Engineer: The target is a PBP domain-containing protein from Balneolaceae: MKNLLFLIIFTVAAATQVNAQTYKVIVNSANSTESISKKDLSDIFLKKQTSWKDGTSATPVDLGTRSTTRAAFTLDVHGQSIGAIRSYWQEASFSGSATPPLERKSDADVVAFVSAYPGAVGYVSDATDVSGVKVLTVK

The starting minibinder is: NKLLKEKKKKKLLREFLRKIERLKENFLKFQREQRESDEDPDNPLTPEEREFEREGLRNFEKYIEKEQEKFLKKLEEV

Analyst: All structures and binding outcomes here are computed by a model rather than measured.

Engineer: For the first trial, estimate whether the binder mutation F27->L improves, impairs or maintains binding.

Analyst: It likely impairs it severely. F27, in the binder's first helix, rests against target F94, and with leucine no reliable complex is predicted. That suggests F94 needs an aromatic partner here. The starting design stays as the template, the best so far, on which each trial builds.

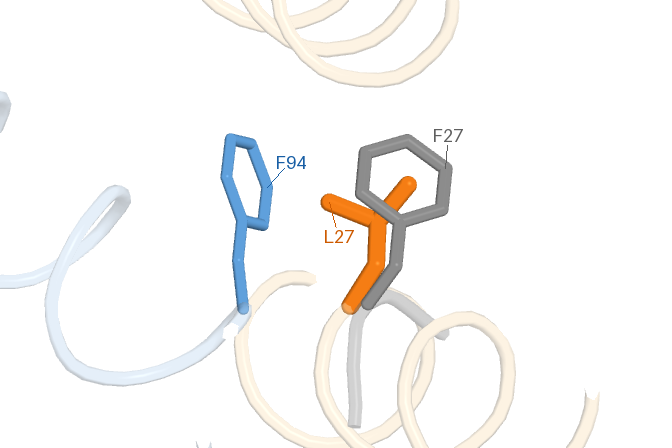
F27->L beside target F94, with the variant laid onto the earlier pose, the old side chain gray, the new orange and the target blue. In every panel, a dashed line is a polar contact in that particular model; only those that persist from model to model count as bonds in the text.

Engineer: Does N26->K + D40->E tend to improve or spoil binding?

Analyst: It tends to improve predicted binding, and both mutations enter the template. K26 keeps asparagine's hydrogen bond to the backbone of target F94 and adds packing against that residue. In the binder's loop, D40 only grazes target K105, whereas the longer E40 forms a salt bridge with it. Extra reach may help at either position.

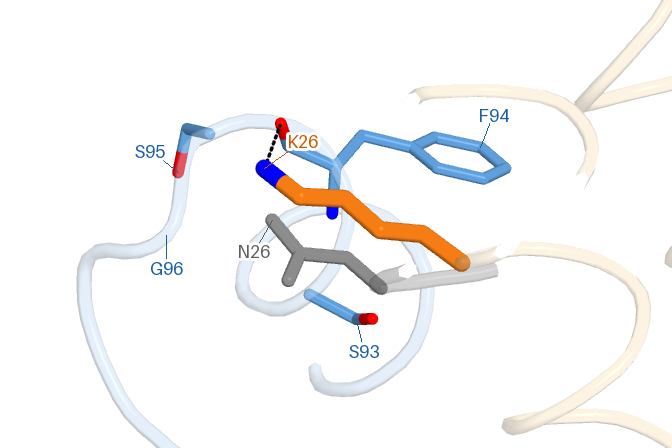
N26->K beside target S93, F94, S95 and G96.

Engineer: With K26->R + Y63->N, would the binder hold the target more firmly?

Analyst: No, far less firmly in the prediction, which finds no dependable pose. Binder K26 and Y63, on the second helix, both lie against target F94. Losing the tyrosine ring may open that enclosure, though arginine could share the blame.

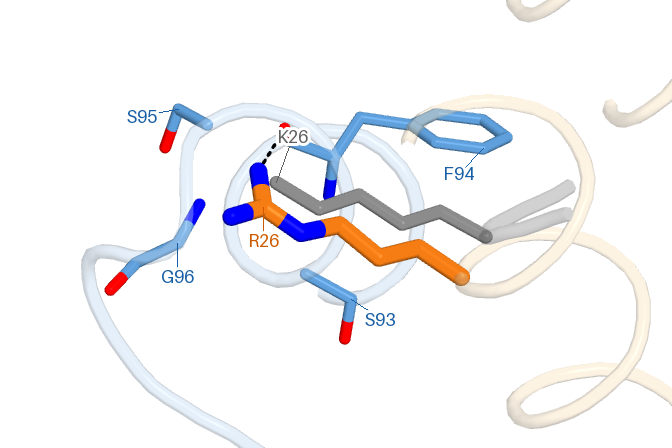
K26->R beside target S93, F94, S95 and G96.

Engineer: I need a binder at least as good as the template. Does E49->Y + E55->N clear that bar?

Analyst: No, it is predicted to fall far short. Binder E49 forms a salt bridge with target R66, while E55 skims target S87. The variant cannot be placed reliably. Tyrosine may fit poorly near the arginine, but the two effects are not separable.

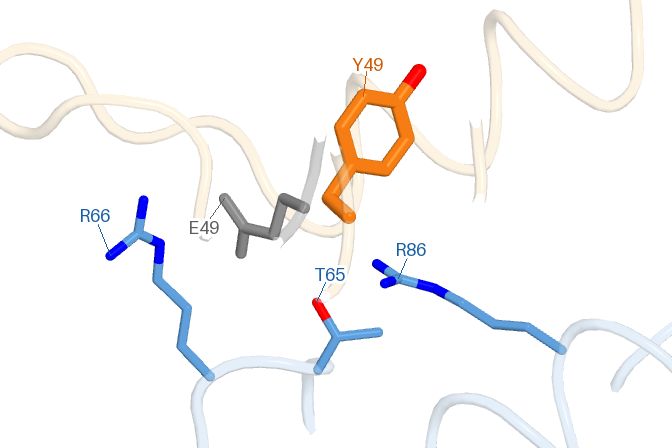
E49->Y with target T65, R66 and R86.

Engineer: Which direction does binding move with D38->I + G56->Q?

Analyst: Sharply downward in the model, leaving no credible complex. Binder D38 hydrogen-bonds with target T65 and R66 and pairs with the charge of R86, a polar setting ill suited to isoleucine. Binder G56 has a backbone hydrogen bond with target Q90, where glutamine might crowd the helices. Either could be responsible.

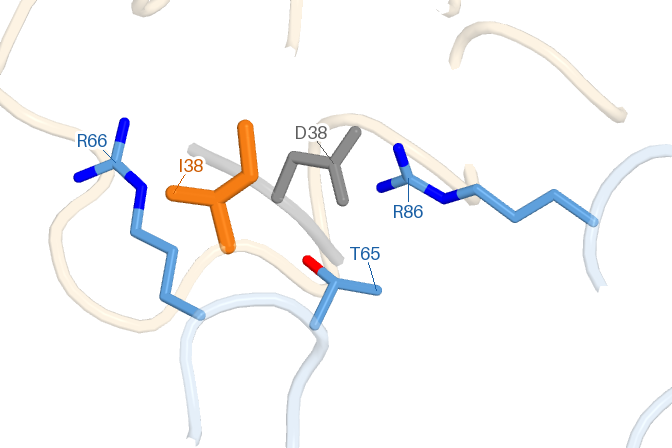
D38->I with target T65, R66 and R86.

Engineer: Estimate whether P44->W improves, impairs or maintains binding.

Analyst: It likely impairs it greatly. Binder P44 makes a backbone hydrogen bond to target R66, and the variant's placement is uncertain. Proline restricts the backbone, so exchanging it for bulky tryptophan may reshape the loop that meets the target.

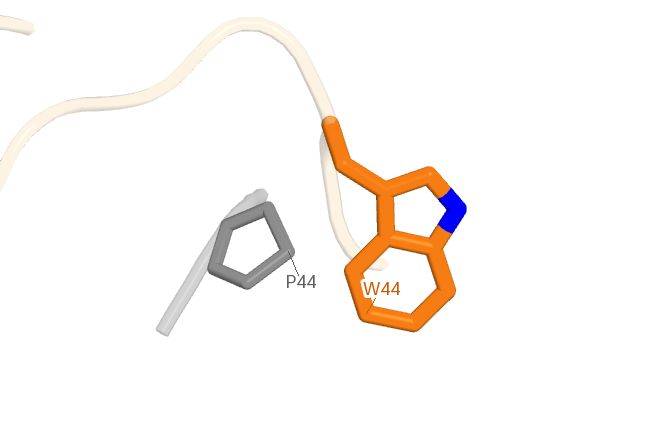
P44->W laid onto the earlier pose, with no target residue close enough to draw.

Engineer: Does E36->F + E40->Y tend to help or spoil binding?

Analyst: It tends to spoil predicted binding. Binder E36 has no stable partner, and phenylalanine there settles against target T65 and R86. However, Y40 gives up the salt bridge to target K105, and binder S37 and D38 lose hydrogen bonds to target E103 and T65, respectively. The added packing apparently cannot repay those polar losses.

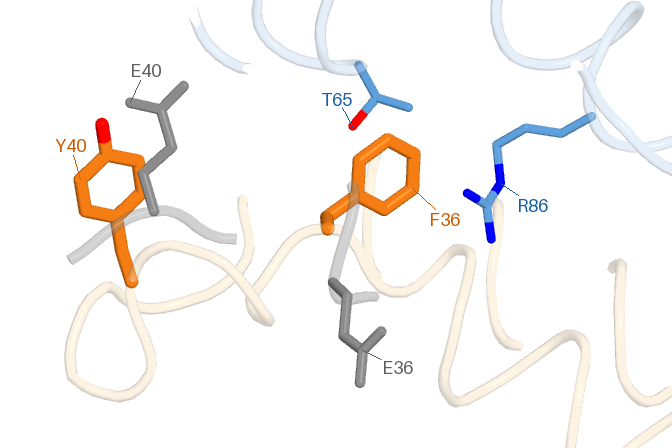
E36->F + E40->Y with target T65 and R86, the old binder laid onto the new pose.

Engineer: Would E49->K give a firmer hold?

Analyst: No, a much weaker one is expected, with no trustworthy pose. Lysine puts a positive charge where the binder's glutamate pairs with target R66, so repulsion is a plausible cause.

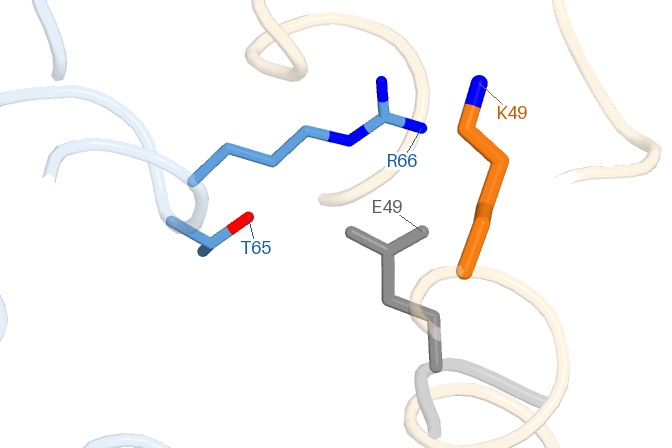
E49->K with target T65 and R66.

Engineer: Does F30->I + F60->W at least match the template?

Analyst: No, it falls far short in the prediction, and its docking is unresolved. Binder F30 lies across target R86, W89 and Q90, while binder F60 meets target F94. Isoleucine may cover too little of the first patch, or tryptophan may overfill the second.

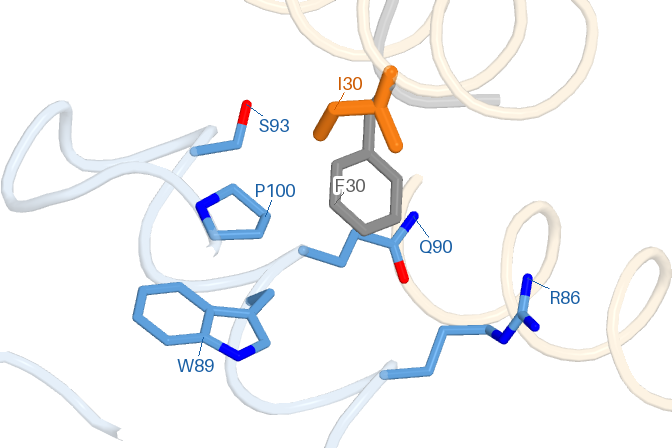
F30->I laid onto the earlier pose, among target R86, W89, Q90, S93 and P100.

Engineer: Which way does binding move with L23->V?

Analyst: Upward in the model, so V23 joins the template. Both side chains touch target F94. Binder D38 gains packing against target T65, while binder K26 loses its hydrogen bond to the F94 backbone. The smaller hydrophobic residue may let the binder seat better, though the contacts do not clearly explain the gain.

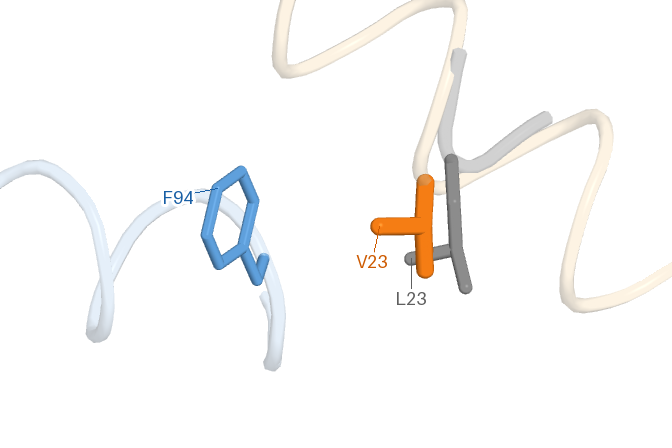
L23->V beside target F94.

Engineer: Estimate the effect on binding of V23->F + F30->H + D38->E + Y63->W.

Analyst: It likely impairs it badly, and no convincing pose emerges. Binder V23 and Y63 both grow beside target F94, F30 turns more polar against target W89, and D38 lengthens amid target T65, R66 and R86. Crowding or mismatched geometry is plausible, but no single mutation can be blamed.

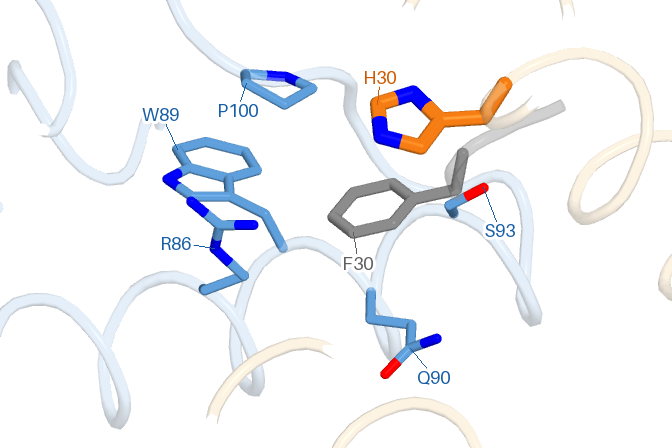
F30->H laid onto the earlier pose, among target R86, W89, Q90, S93 and P100.

Engineer: Does E36->A + N43->K + F52->L + R58->K tend to improve or spoil binding?

Analyst: It tends to improve modelled binding, and the template takes all four. Binder F52 contacts target G83 and R86; leucine keeps the R86 packing and adds a backbone hydrogen bond to it. Binder K43 loses asparagine's backbone hydrogen bond to target R66, A36 just brushes target K105, and position 58 still has no lasting contact. Meanwhile, binder D38 trades its contacts with target T65 for packing and a salt bridge with R66. That rearrangement may help, but the credit belongs to the set.

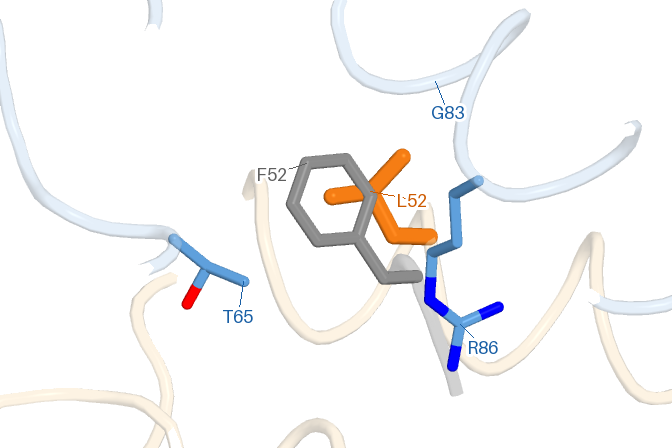
F52->L with target T65, G83 and R86.

Engineer: With K26->Q + F27->Y + Q34->E + L45->K, would the hold be firmer?

Analyst: No, it is predicted to be about as firm, so the template stands. Binder Q26 leans on target S93 instead of F94, while Y27 keeps a ring against F94. Binder E34 adds a salt bridge to target R86, and position 45 still only grazes target R66. Binder L52 loses its packing on target R86, so gains and losses may cancel.

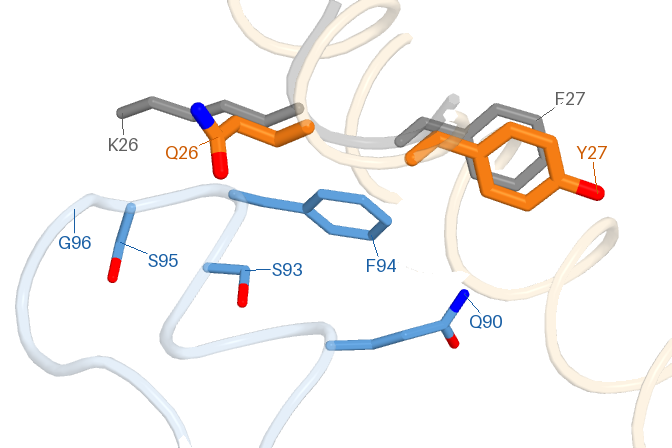
K26->Q + F27->Y with target Q90, S93, F94, S95 and G96.

Engineer: I need at least the template's binding. Does K5->R + K10->E deliver it?

Analyst: Yes, it roughly matches it in the prediction, but is not carried forward. Neither position in the binder's first helix steadily engages the target before or after, which probably explains why even a charge reversal is tolerated.

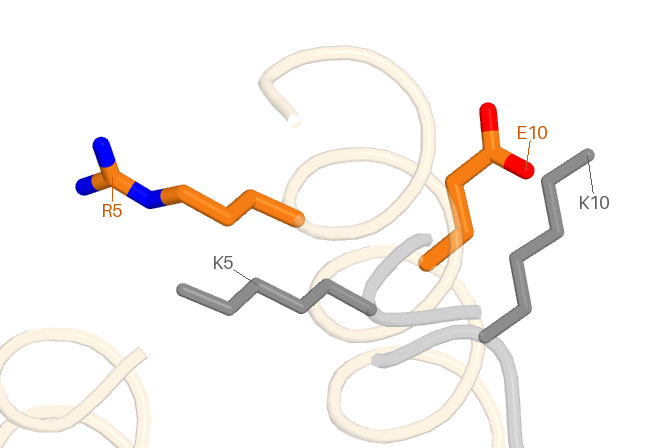
K5->R + K10->E, with no target residue near enough to show.

Engineer: Which direction does binding move with E49->A?

Analyst: Predicted binding stays about flat, and the template keeps E49. Alanine removes the salt bridge to target R66, and binder D38 loses its own too, while binder Q34 and D38 gain hydrogen bonds to target R86 and T65, respectively. The E49 bridge thus looks dispensable in this template. The earlier setbacks may reflect lysine's charge, and tyrosine's bulk or its companion mutation, more than the missing bridge.

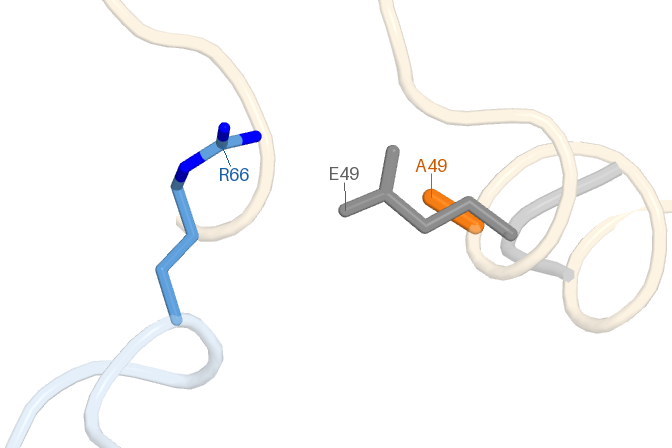
E49->A beside target R66.

Engineer: Estimate whether F27->Y + I64->L improves, impairs or maintains binding.

Analyst: It likely maintains it, leaving the template unchanged. Tyrosine meets target F94 as phenylalanine does, and binder position 64 has no consistent partner either way. Set against leucine's result at 27, this supports a need for an aromatic ring.

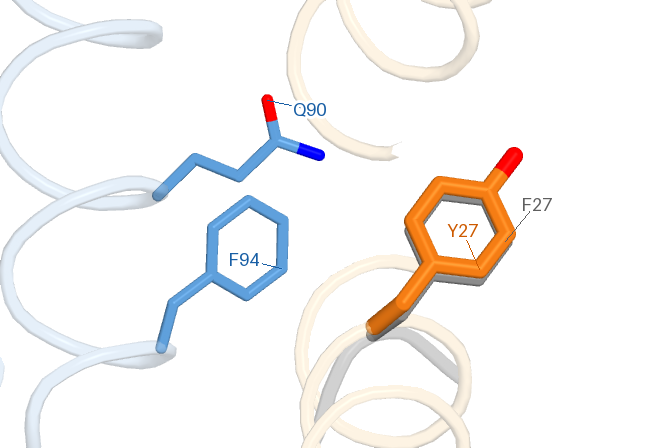
F27->Y with target Q90 and F94.

Engineer: Does K26->A + P44->L + L52->V + F60->S tend to improve or spoil binding?

Analyst: It tends to spoil predicted binding severely, with no reliable placement. Binder K26 and F60 both shrink where they meet target F94, L52 shortens beside target R86, and the loop loses its proline near target R66. Lost packing or a looser loop could explain it, though the causes remain entangled.

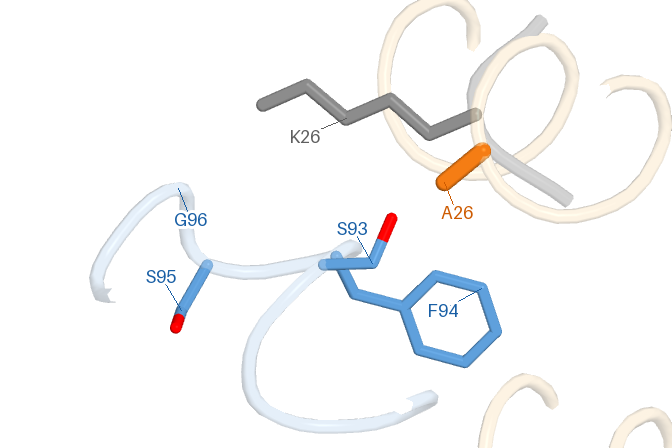
K26->A laid onto the earlier pose, beside target S93, F94, S95 and G96.

Engineer: Would L57->F + E61->L make the binder hold on more firmly?

Analyst: No, about as firmly as before in the model, so neither is kept. These positions in the binder's second helix make no sustained target contact in either form, so the added hydrophobic surface presumably goes unused. Binder S37 loses a hydrogen bond to the backbone of target T65 at no evident cost.

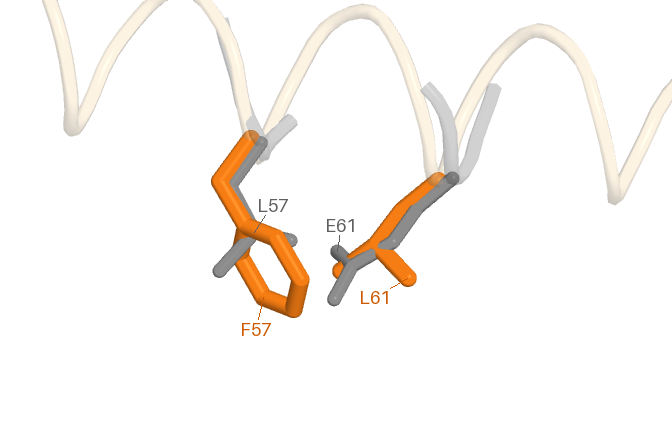
L57->F + E61->L, with no target residue close enough to draw.

Engineer: Which design is best overall?

Analyst: The template carrying L23->V + N26->K + E36->A + D40->E + N43->K + F52->L + R58->K. It has a confidently modelled interface and is predicted to bind far better than the start: NKLLKEKKKKKLLREFLRKIERVKEKFLKFQREQRASDEEPDKPLTPEERELEREGLKNFEKYIEKEQEKFLKKLEEV

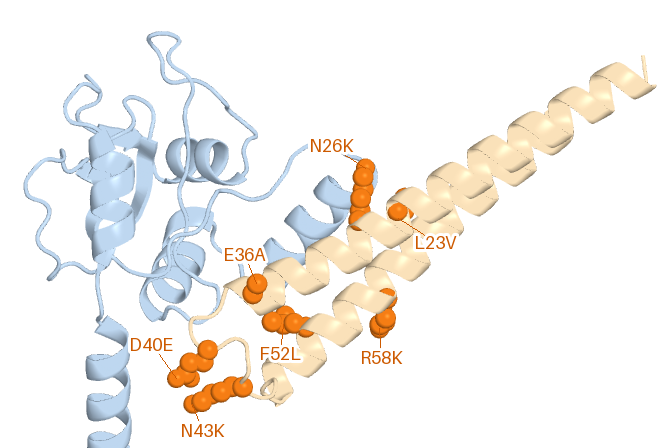
The whole final complex, with the target pale blue, the binder pale orange and side chains that differ from the start as orange spheres.

Engineer: What does this target want from a binder?

Analyst: The predictions favor a snug enclosure of target F94 by binder V23, K26, F27, F60 and Y63. They prefer a small hydrophobic residue at 23 and an aromatic ring at 27, either phenylalanine or tyrosine. Along the same target helix, binder F30 covers target R86, W89 and Q90, binder Q34 and L52 lie against R86, and binder G56 and N59 hydrogen-bond to Q90.

Toward the target's loops they favor polar partners: binder S37 for target T65 and E103, and acidic binder D38 for target R66. Binder position 49 accepts glutamate or alanine.

In the binder, the predictions argue against leucine at 27, tryptophan at 44 and lysine at 49. They also disfavor combinations that replace F30, D38, G56, F60 or Y63, although none of those positions is tested alone.